# Side-chain substitutions in a minibinder against Leucobacter NrdH-redoxin

The starting design is a 78-residue minibinder that rests its second and third helices against NrdH-redoxin from Leucobacter. All structures and binding effects described here are computed, and none is an experimental finding.

Target sequence: MHVDEGEAREPGTPAAELADYLPRPGSVTVFSAAWCGYCTALKAGLARAGTEVREVMIEEDPAAERIAIAANGGDWLIPTVVFSDGSIRVNPGVRGVSERLQQIDDGV

Starting design: SPAAEEEERVVAIIRRGLKERVPGAKDEHLEEIARAFARWLRRRNGLRPLSEEEVEEGVRRFWAHQRGYLEMLAAADQ

Structure prediction before any mutation:
């Protein structure tokens, strides 16, 4: 039996909460806010790239806010992007999103 | 009401801080941003009154995160 070191989620990001935000393969969930210009820019860029986006406003969703903060070491840096495999990227830009989607599509 | 007065006070501090940093941005754009940030900032702090120093720290962190976007917005507004 192998002991798996892939353990504990960071504080404030329980697996059950993240599960509610997992997108379908090829699409993304973006944790966003009305005051976040980079979030607006990312959403627009992903729309132009043809990537389906579920935008979740942290002003209205405390669980999403907790996940975003945990992903960034305790700071509220957004946009935070969730992928179908549960991986998360903080402020990746359109290129970073596209690269990760390709990686997931390739099976890694 | 006292809650509405607190919100307007917080908005005013944020608006001032943004205008100092990006005077070229249109006031209507800064107002929209300031109100959205104020609402979120107040809610995450339990709607308790915030000191001017606490709000200014929020503006500094906002600026650290969003500076590039705000500069682009100001350039586009001119």
């Amino acid at each position: 039996m192998h002991v798996d070191e892939g353990e504990a989620r960071e504080p404030g990001t329980p697996a059950a909460e993240l599960a509610d935000y997992l997108p379908r393969p090829g699409s993304v969930t973006v944790f966003s806010a009305a005051w976040c210009g980079y979030c607006t820019a990312l959403k627009a860029g992903l729309a132009r790239a043809g990537t389906e986006v579920r935008e979740v406003m942290i002003e209205e969703d405390p669980a999403a806010e907790r996940i975003a903060i945990a992903a960034n070491g305790g700071d509220w840096l957004i946009p935070t992007v969730v992928f179908s495999d549960g991986s998360i990227r903080v402020n990746p830009g359109v290129r970073g999103v596209s690269e990760r989607l390709q990686q997931i599509d390739d099976g890694v | 009401s006292p809650a509405a007065e607190e919100e307007e006070r917080v908005v005013a501090i944020i608006r001032r801080g943004l205008k100092e940093r990006v005077p070229g941005a249109k006031d209507e754009h800064l107002e929209e941003i300031a109100r959205a940030f104020a609402r979120w900032l107040r809610r995450r702090n339990g709607l308790r009154p915030l000191s001017e120093e606490e709000v200014e720290e929020g503006v500094r962190r906002f600026w650290a995160h969003q500076r590039g976007y705000l500069e682009m917005l100001a350039a586009a507004d001119q």

Binder helix 2 lies over the target's Trp35 and Trp76 and extends to its acidic Glu59 and Glu65. Helix 3 runs from the target's Asp75 to its Cys36, Gly37 and Tyr38. Each design below carries one substitution and is compared with the parent, the best design up to that point.

Design 1. Threonine takes the place of the binder's Arg44, a helix 2 residue that forms a salt bridge with the target's Glu65. The variant is predicted to bind more weakly than the parent. Threonine makes a hydrogen bond to Glu65, but a neutral group probably cannot make up for the lost charge pair.

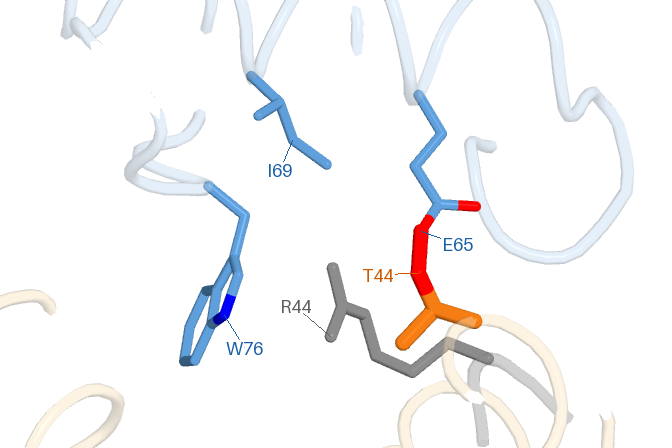
Threonine (new side chain, orange) in place of Arg44 (old side chain, gray), with target residues Glu65, Ile69 and Trp76 in blue. These views use one predicted model apiece and draw its polar contacts as dashes; the discussion ignores those that don't recur across predictions.

Design 2. The binder has glutamate in place of Arg44, the salt-bridge partner of the target's Glu65. In the model, this makes it bind worse. The new carboxylate sits close to that of Glu65, so repulsion likely replaces attraction.

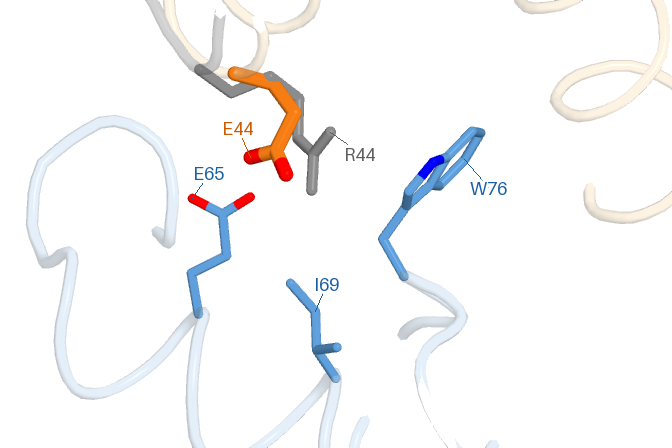
Glutamate in place of Arg44, with target Glu65, Ile69 and Trp76.

Design 3. Leucine stands in place of the binder's Phe62, which lies in helix 3 against the target's Trp35. The substitution pushes predicted binding upward, and this design becomes the parent. Leucine touches the same tryptophan. It may fit the indole ring more comfortably, but the contacts alone do not explain the gain.

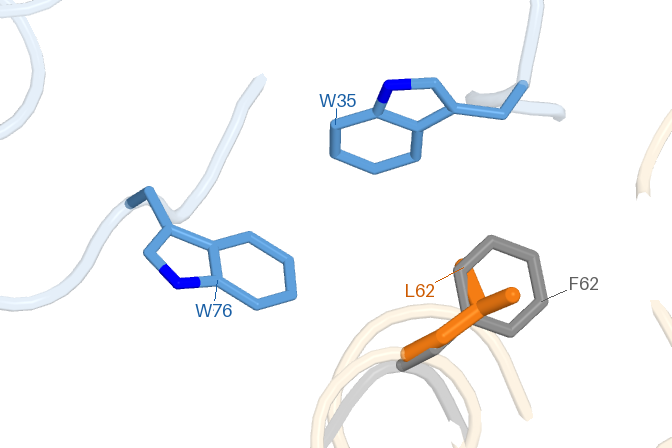
Leucine in place of Phe62, with target Trp35 and Trp76.

Design 4. Lysine replaces the binder's Arg44, which pairs with the target's Glu65. The modelled complex is likely looser than the parent's. Lysine lies against Glu65 and keeps the salt bridge, but the binder's Trp40 loses its hydrogen bond to that glutamate. Positive charge alone seems insufficient, and arginine's broad guanidinium group may better let Glu65 engage Trp40 as well.

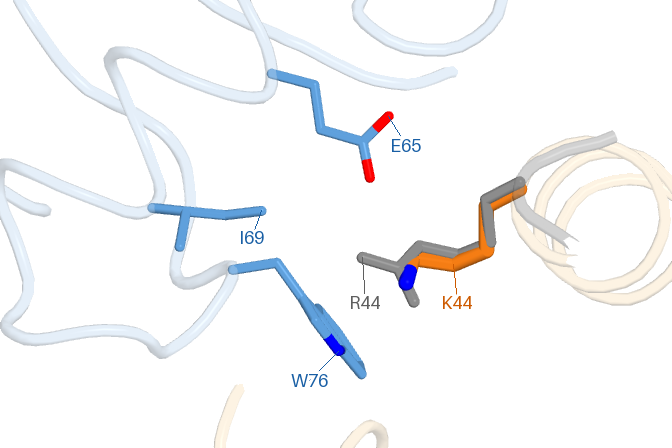
Lysine in place of Arg44, with target Glu65, Ile69 and Trp76.

Design 5. Valine takes the place of the binder's Arg61, which reaches from helix 3 to form a salt bridge with the target's Asp75 and lean on its Trp76. With valine in place, predicted binding falls sharply. The Trp76 contact survives, but the salt bridge goes, as do backbone hydrogen bonds from the binder's Gly68 and Tyr69 to the target's Tyr38. The lost charge pair is the likely main cause.

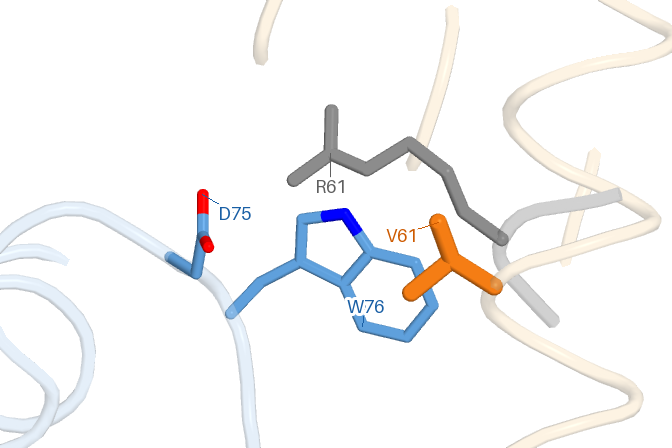
Valine in place of Arg61, with target Asp75 and Trp76.

Design 6. The binder has valine in place of Leu62, which rests on the target's Trp35. It compares very poorly with the parent in predicted binding. Valine still touches Trp35, and the binder's Arg39 gains a salt bridge with the target's Glu60. However, the binder's Trp40 no longer packs against the target's Glu65, and its Gly68 loses the hydrogen bond to the target's Tyr38. A short, beta-branched side chain, which also suits helices poorly, may shift how the binder sits.

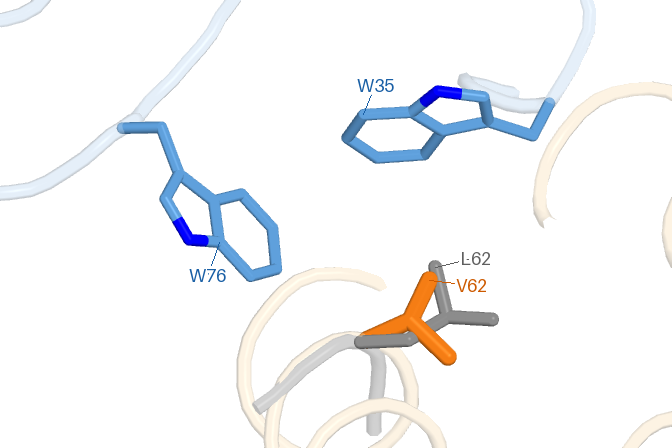
Valine in place of Leu62, with target Trp35 and Trp76.

Design 7. Glutamate replaces the binder's Phe37, a helix 2 residue that contacts the target's Trp35 and Trp76. This variant is expected to bind far more weakly than the parent. The model cannot place it reliably on the target, so its contacts are unknown. Burying a charge against these tryptophans is presumably costly.

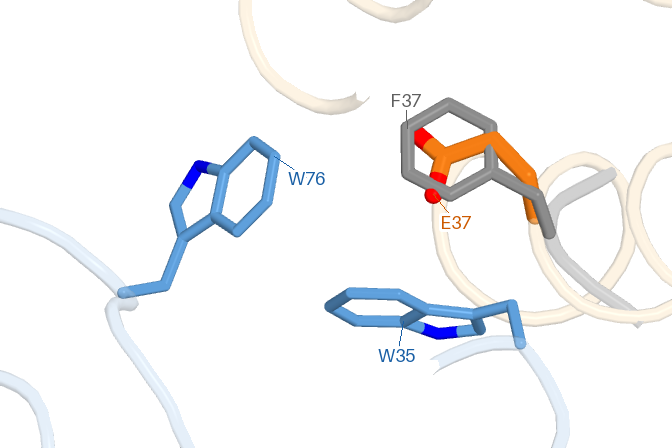
Glutamate in place of Phe37, with the variant laid onto the parent's pose beside target Trp35 and Trp76.

Design 8. Lysine stands in place of the binder's Arg43 in helix 2, which in the current parent only grazes the target's Glu59 and Glu60. The substitution is predicted to make the binder hold the target better, and this design becomes the parent, retaining Leu62. Lysine forms a hydrogen bond to the Glu59 backbone and a salt bridge with Glu60. Its compact amino group apparently fits this acidic loop better.

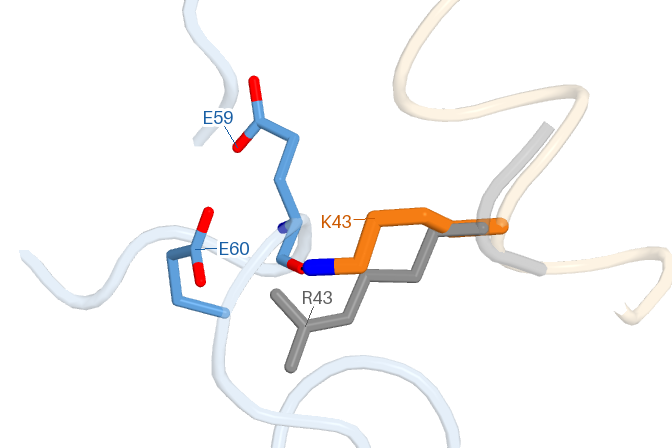
Lysine in place of Arg43, with target Glu59 and Glu60.

Design 9. Alanine takes the place of the binder's Gly68 in helix 3, whose backbone forms a hydrogen bond with the target's Tyr38. This drives computed binding steeply downward. Alanine makes only marginal contact with Tyr38, and the binder's Tyr69 loses its packing and hydrogen bond there, although its Gln66 gains a contact with that residue. Even a methyl group seems to obstruct the close approach of Tyr38.

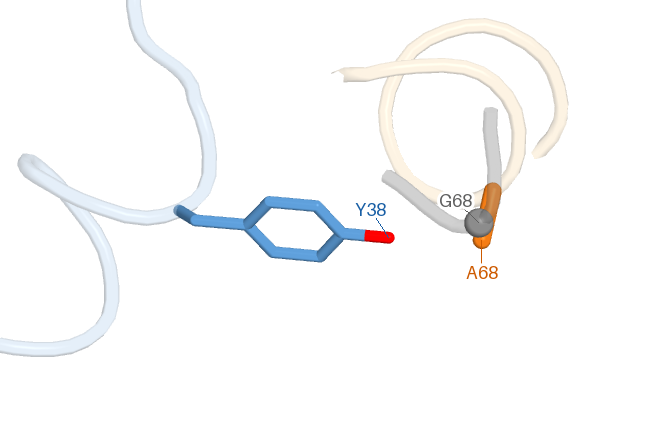
Alanine in place of Gly68, with target Tyr38.

Design 10. The binder has serine in place of Tyr69, a helix 3 residue that lies against the target's Gly37 and Tyr38 and makes a backbone hydrogen bond to the latter. Predicted binding is about on par with the parent, which is kept. Serine touches the same residues without the hydrogen bond, and the binder's Gln66 now also contacts Tyr38. The large ring appears dispensable.

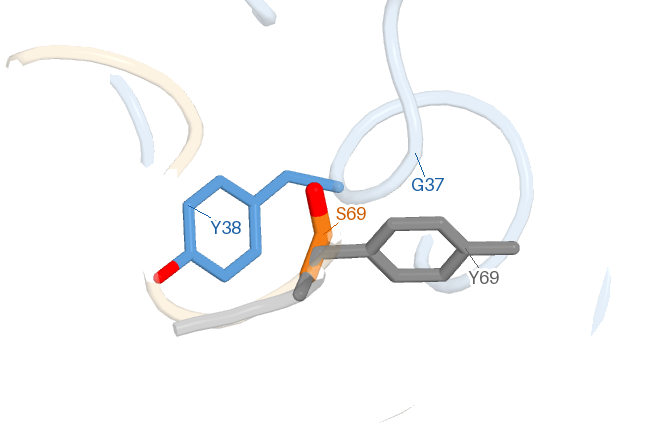
Serine in place of Tyr69, with target Gly37 and Tyr38.

Design 11. Histidine replaces the binder's Gln66, which extends from helix 3 to touch the target's Cys36 and hydrogen bond to the backbone of Gly37 and Tyr38. With histidine in place, modelled binding drops a long way. The ring contacts Cys36 and Tyr38 and bonds instead to the target's Ile78 backbone, while the binder's His65 gains packing against the target's Asp75. Glutamine's flexible amide probably meets the backbone at the start of the target helix in a way the ring cannot.

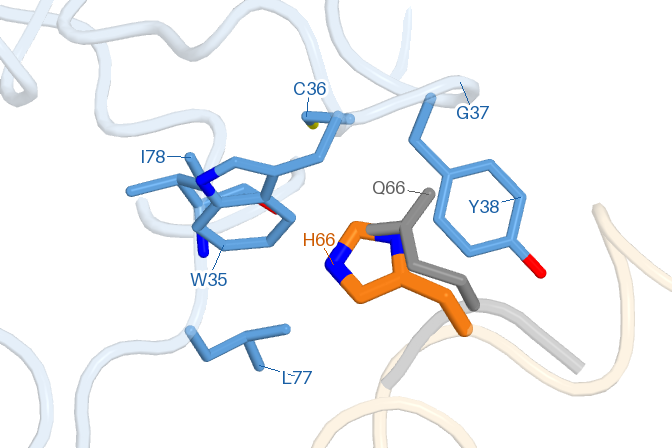
Histidine in place of Gln66, with target Trp35, Cys36, Gly37, Tyr38, Leu77 and Ile78.

Design 12. Glutamate again stands in place of the binder's Arg44, partner of the target's Glu65, now in the parent carrying Leu62 and Lys43. The prediction is much worse than for that parent. As in design 2, like charges end up close together and presumably repel.

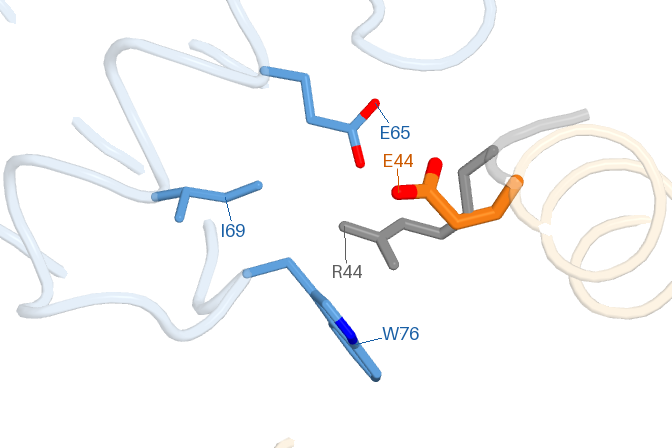
Glutamate in place of Arg44, with target Glu65, Ile69 and Trp76.

Design 13. Tyrosine takes the place of the binder's Leu62, which contacts the target's Trp35. The variant is expected to bind about as well as the parent, so leucine stays. Tyrosine lies against Trp35 and adds a hydrogen bond to its backbone. The site evidently has room for a ring, and this bond may explain why tyrosine matches leucine where phenylalanine falls short.

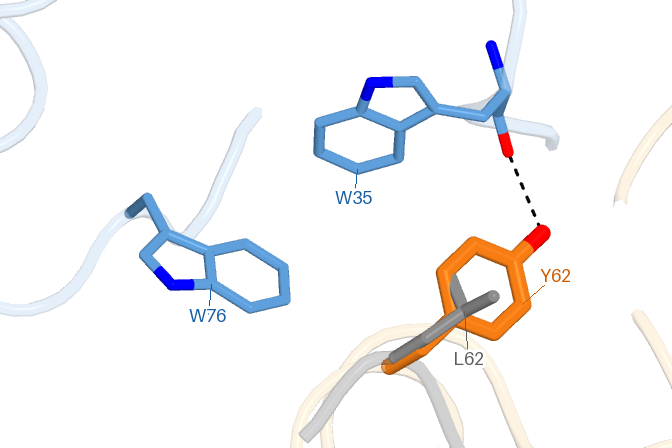
Tyrosine in place of Leu62, with target Trp35 and Trp76.

Design 14. The binder has serine in place of Arg61, which pairs with the target's Asp75 and touches its Trp76. In the model, this makes it bind far worse. Serine keeps the Trp76 contact but has no salt bridge. Together with valine in design 5, this suggests that the charge pair matters more than the packing.

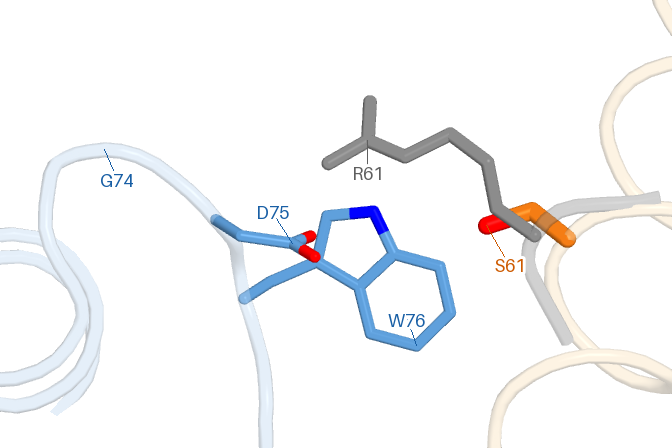
Serine in place of Arg61, with target Gly74, Asp75 and Trp76.

Design 15. Arginine replaces the binder's Trp40 in helix 2, which contacts the target's Trp35, Ile58, Glu59, Glu65 and Trp76 and hydrogen bonds to Glu65. The substitution sends predicted binding far downward. Arginine forms salt bridges with Glu59 and Glu65 and still touches the target's tryptophans, but it loses the packing against Ile58 and Glu65. The new charge pairs apparently cannot replace a broad indole filling this site.

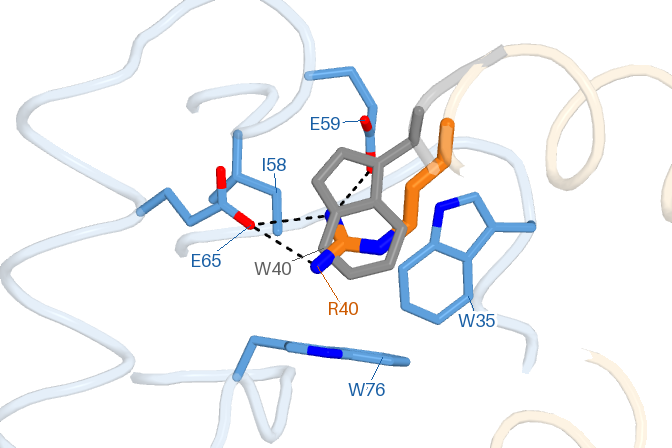
Arginine in place of Trp40, with target Trp35, Ile58, Glu59, Glu65 and Trp76.

Design 16. Tyrosine stands in place of the binder's Phe37, which lies against the target's Trp35 and Trp76. The computed complex is likely looser than the parent's. Tyrosine keeps the Trp35 contact and loses Trp76. As with glutamate in design 7, a polar group seems to suit this spot poorly.

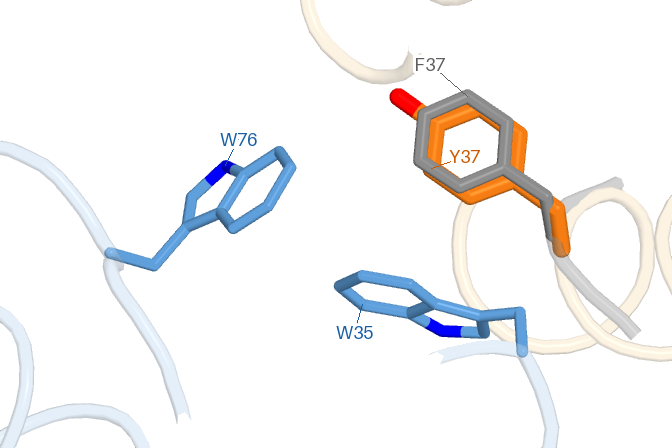
Tyrosine in place of Phe37, with target Trp35 and Trp76.

Design 17. Leucine takes the place of the binder's His65, a helix 3 residue that hydrogen bonds to the target's Asp75 and rests on its Trp76 and Leu77. With leucine in place, predicted binding falls. Leucine preserves the packing, and the binder's Arg44 and Gln66 gain contacts with the target's Trp76 and Tyr38, respectively. The lost hydrogen bond to Asp75 probably outweighs these gains.

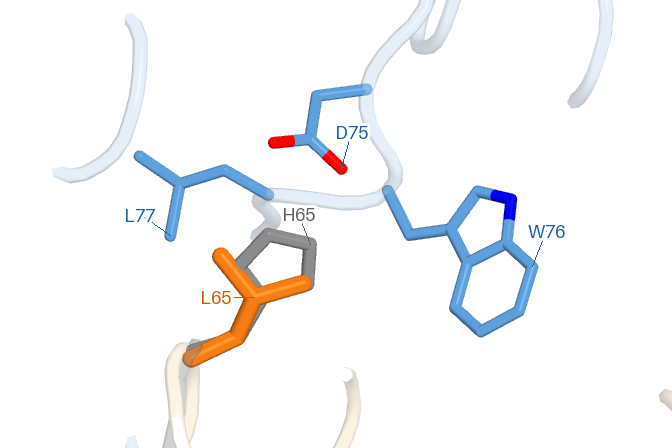
Leucine in place of His65, with target Asp75, Trp76 and Leu77.

The best design overall is design 8, with leucine in place of Phe62 and lysine in place of Arg43. It is predicted to bind far better than the starting design, and its interface is modelled with confidence.

Final design: SPAAEEEERVVAIIRRGLKERVPGAKDEHLEEIARAFARWLRKRNGLRPLSEEEVEEGVRRLWAHQRGYLEMLAAADQ

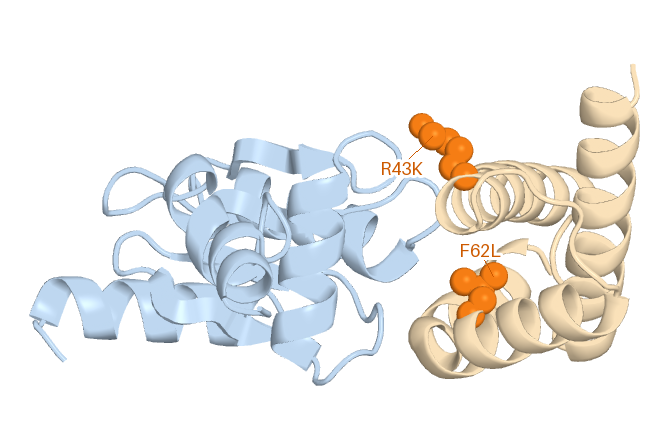
The final complex, with the target in pale blue, the binder in pale orange and the substituted Lys43 and Leu62 side chains as orange spheres.

For this target, the predictions favor a binder that covers the target's Trp35 and Trp76 with Phe37, Trp40 and either leucine or tyrosine at position 62. Around that core, they favor specific partners for the target's acidic residues: Lys43 for Glu60, Arg44 for Glu65, and Arg61 and His65 for Asp75. Near the target's Gly37 and Tyr38, they favor the binder's Gln66 for backbone hydrogen bonds and Gly68 for close approach, while position 69 tolerates serine. The binder changes they disfavor are polar groups at 37, arginine at 40, lysine, threonine or glutamate at 44, short neutral residues at 61, valine at 62, leucine at 65, histidine at 66 and even a methyl side chain at 68.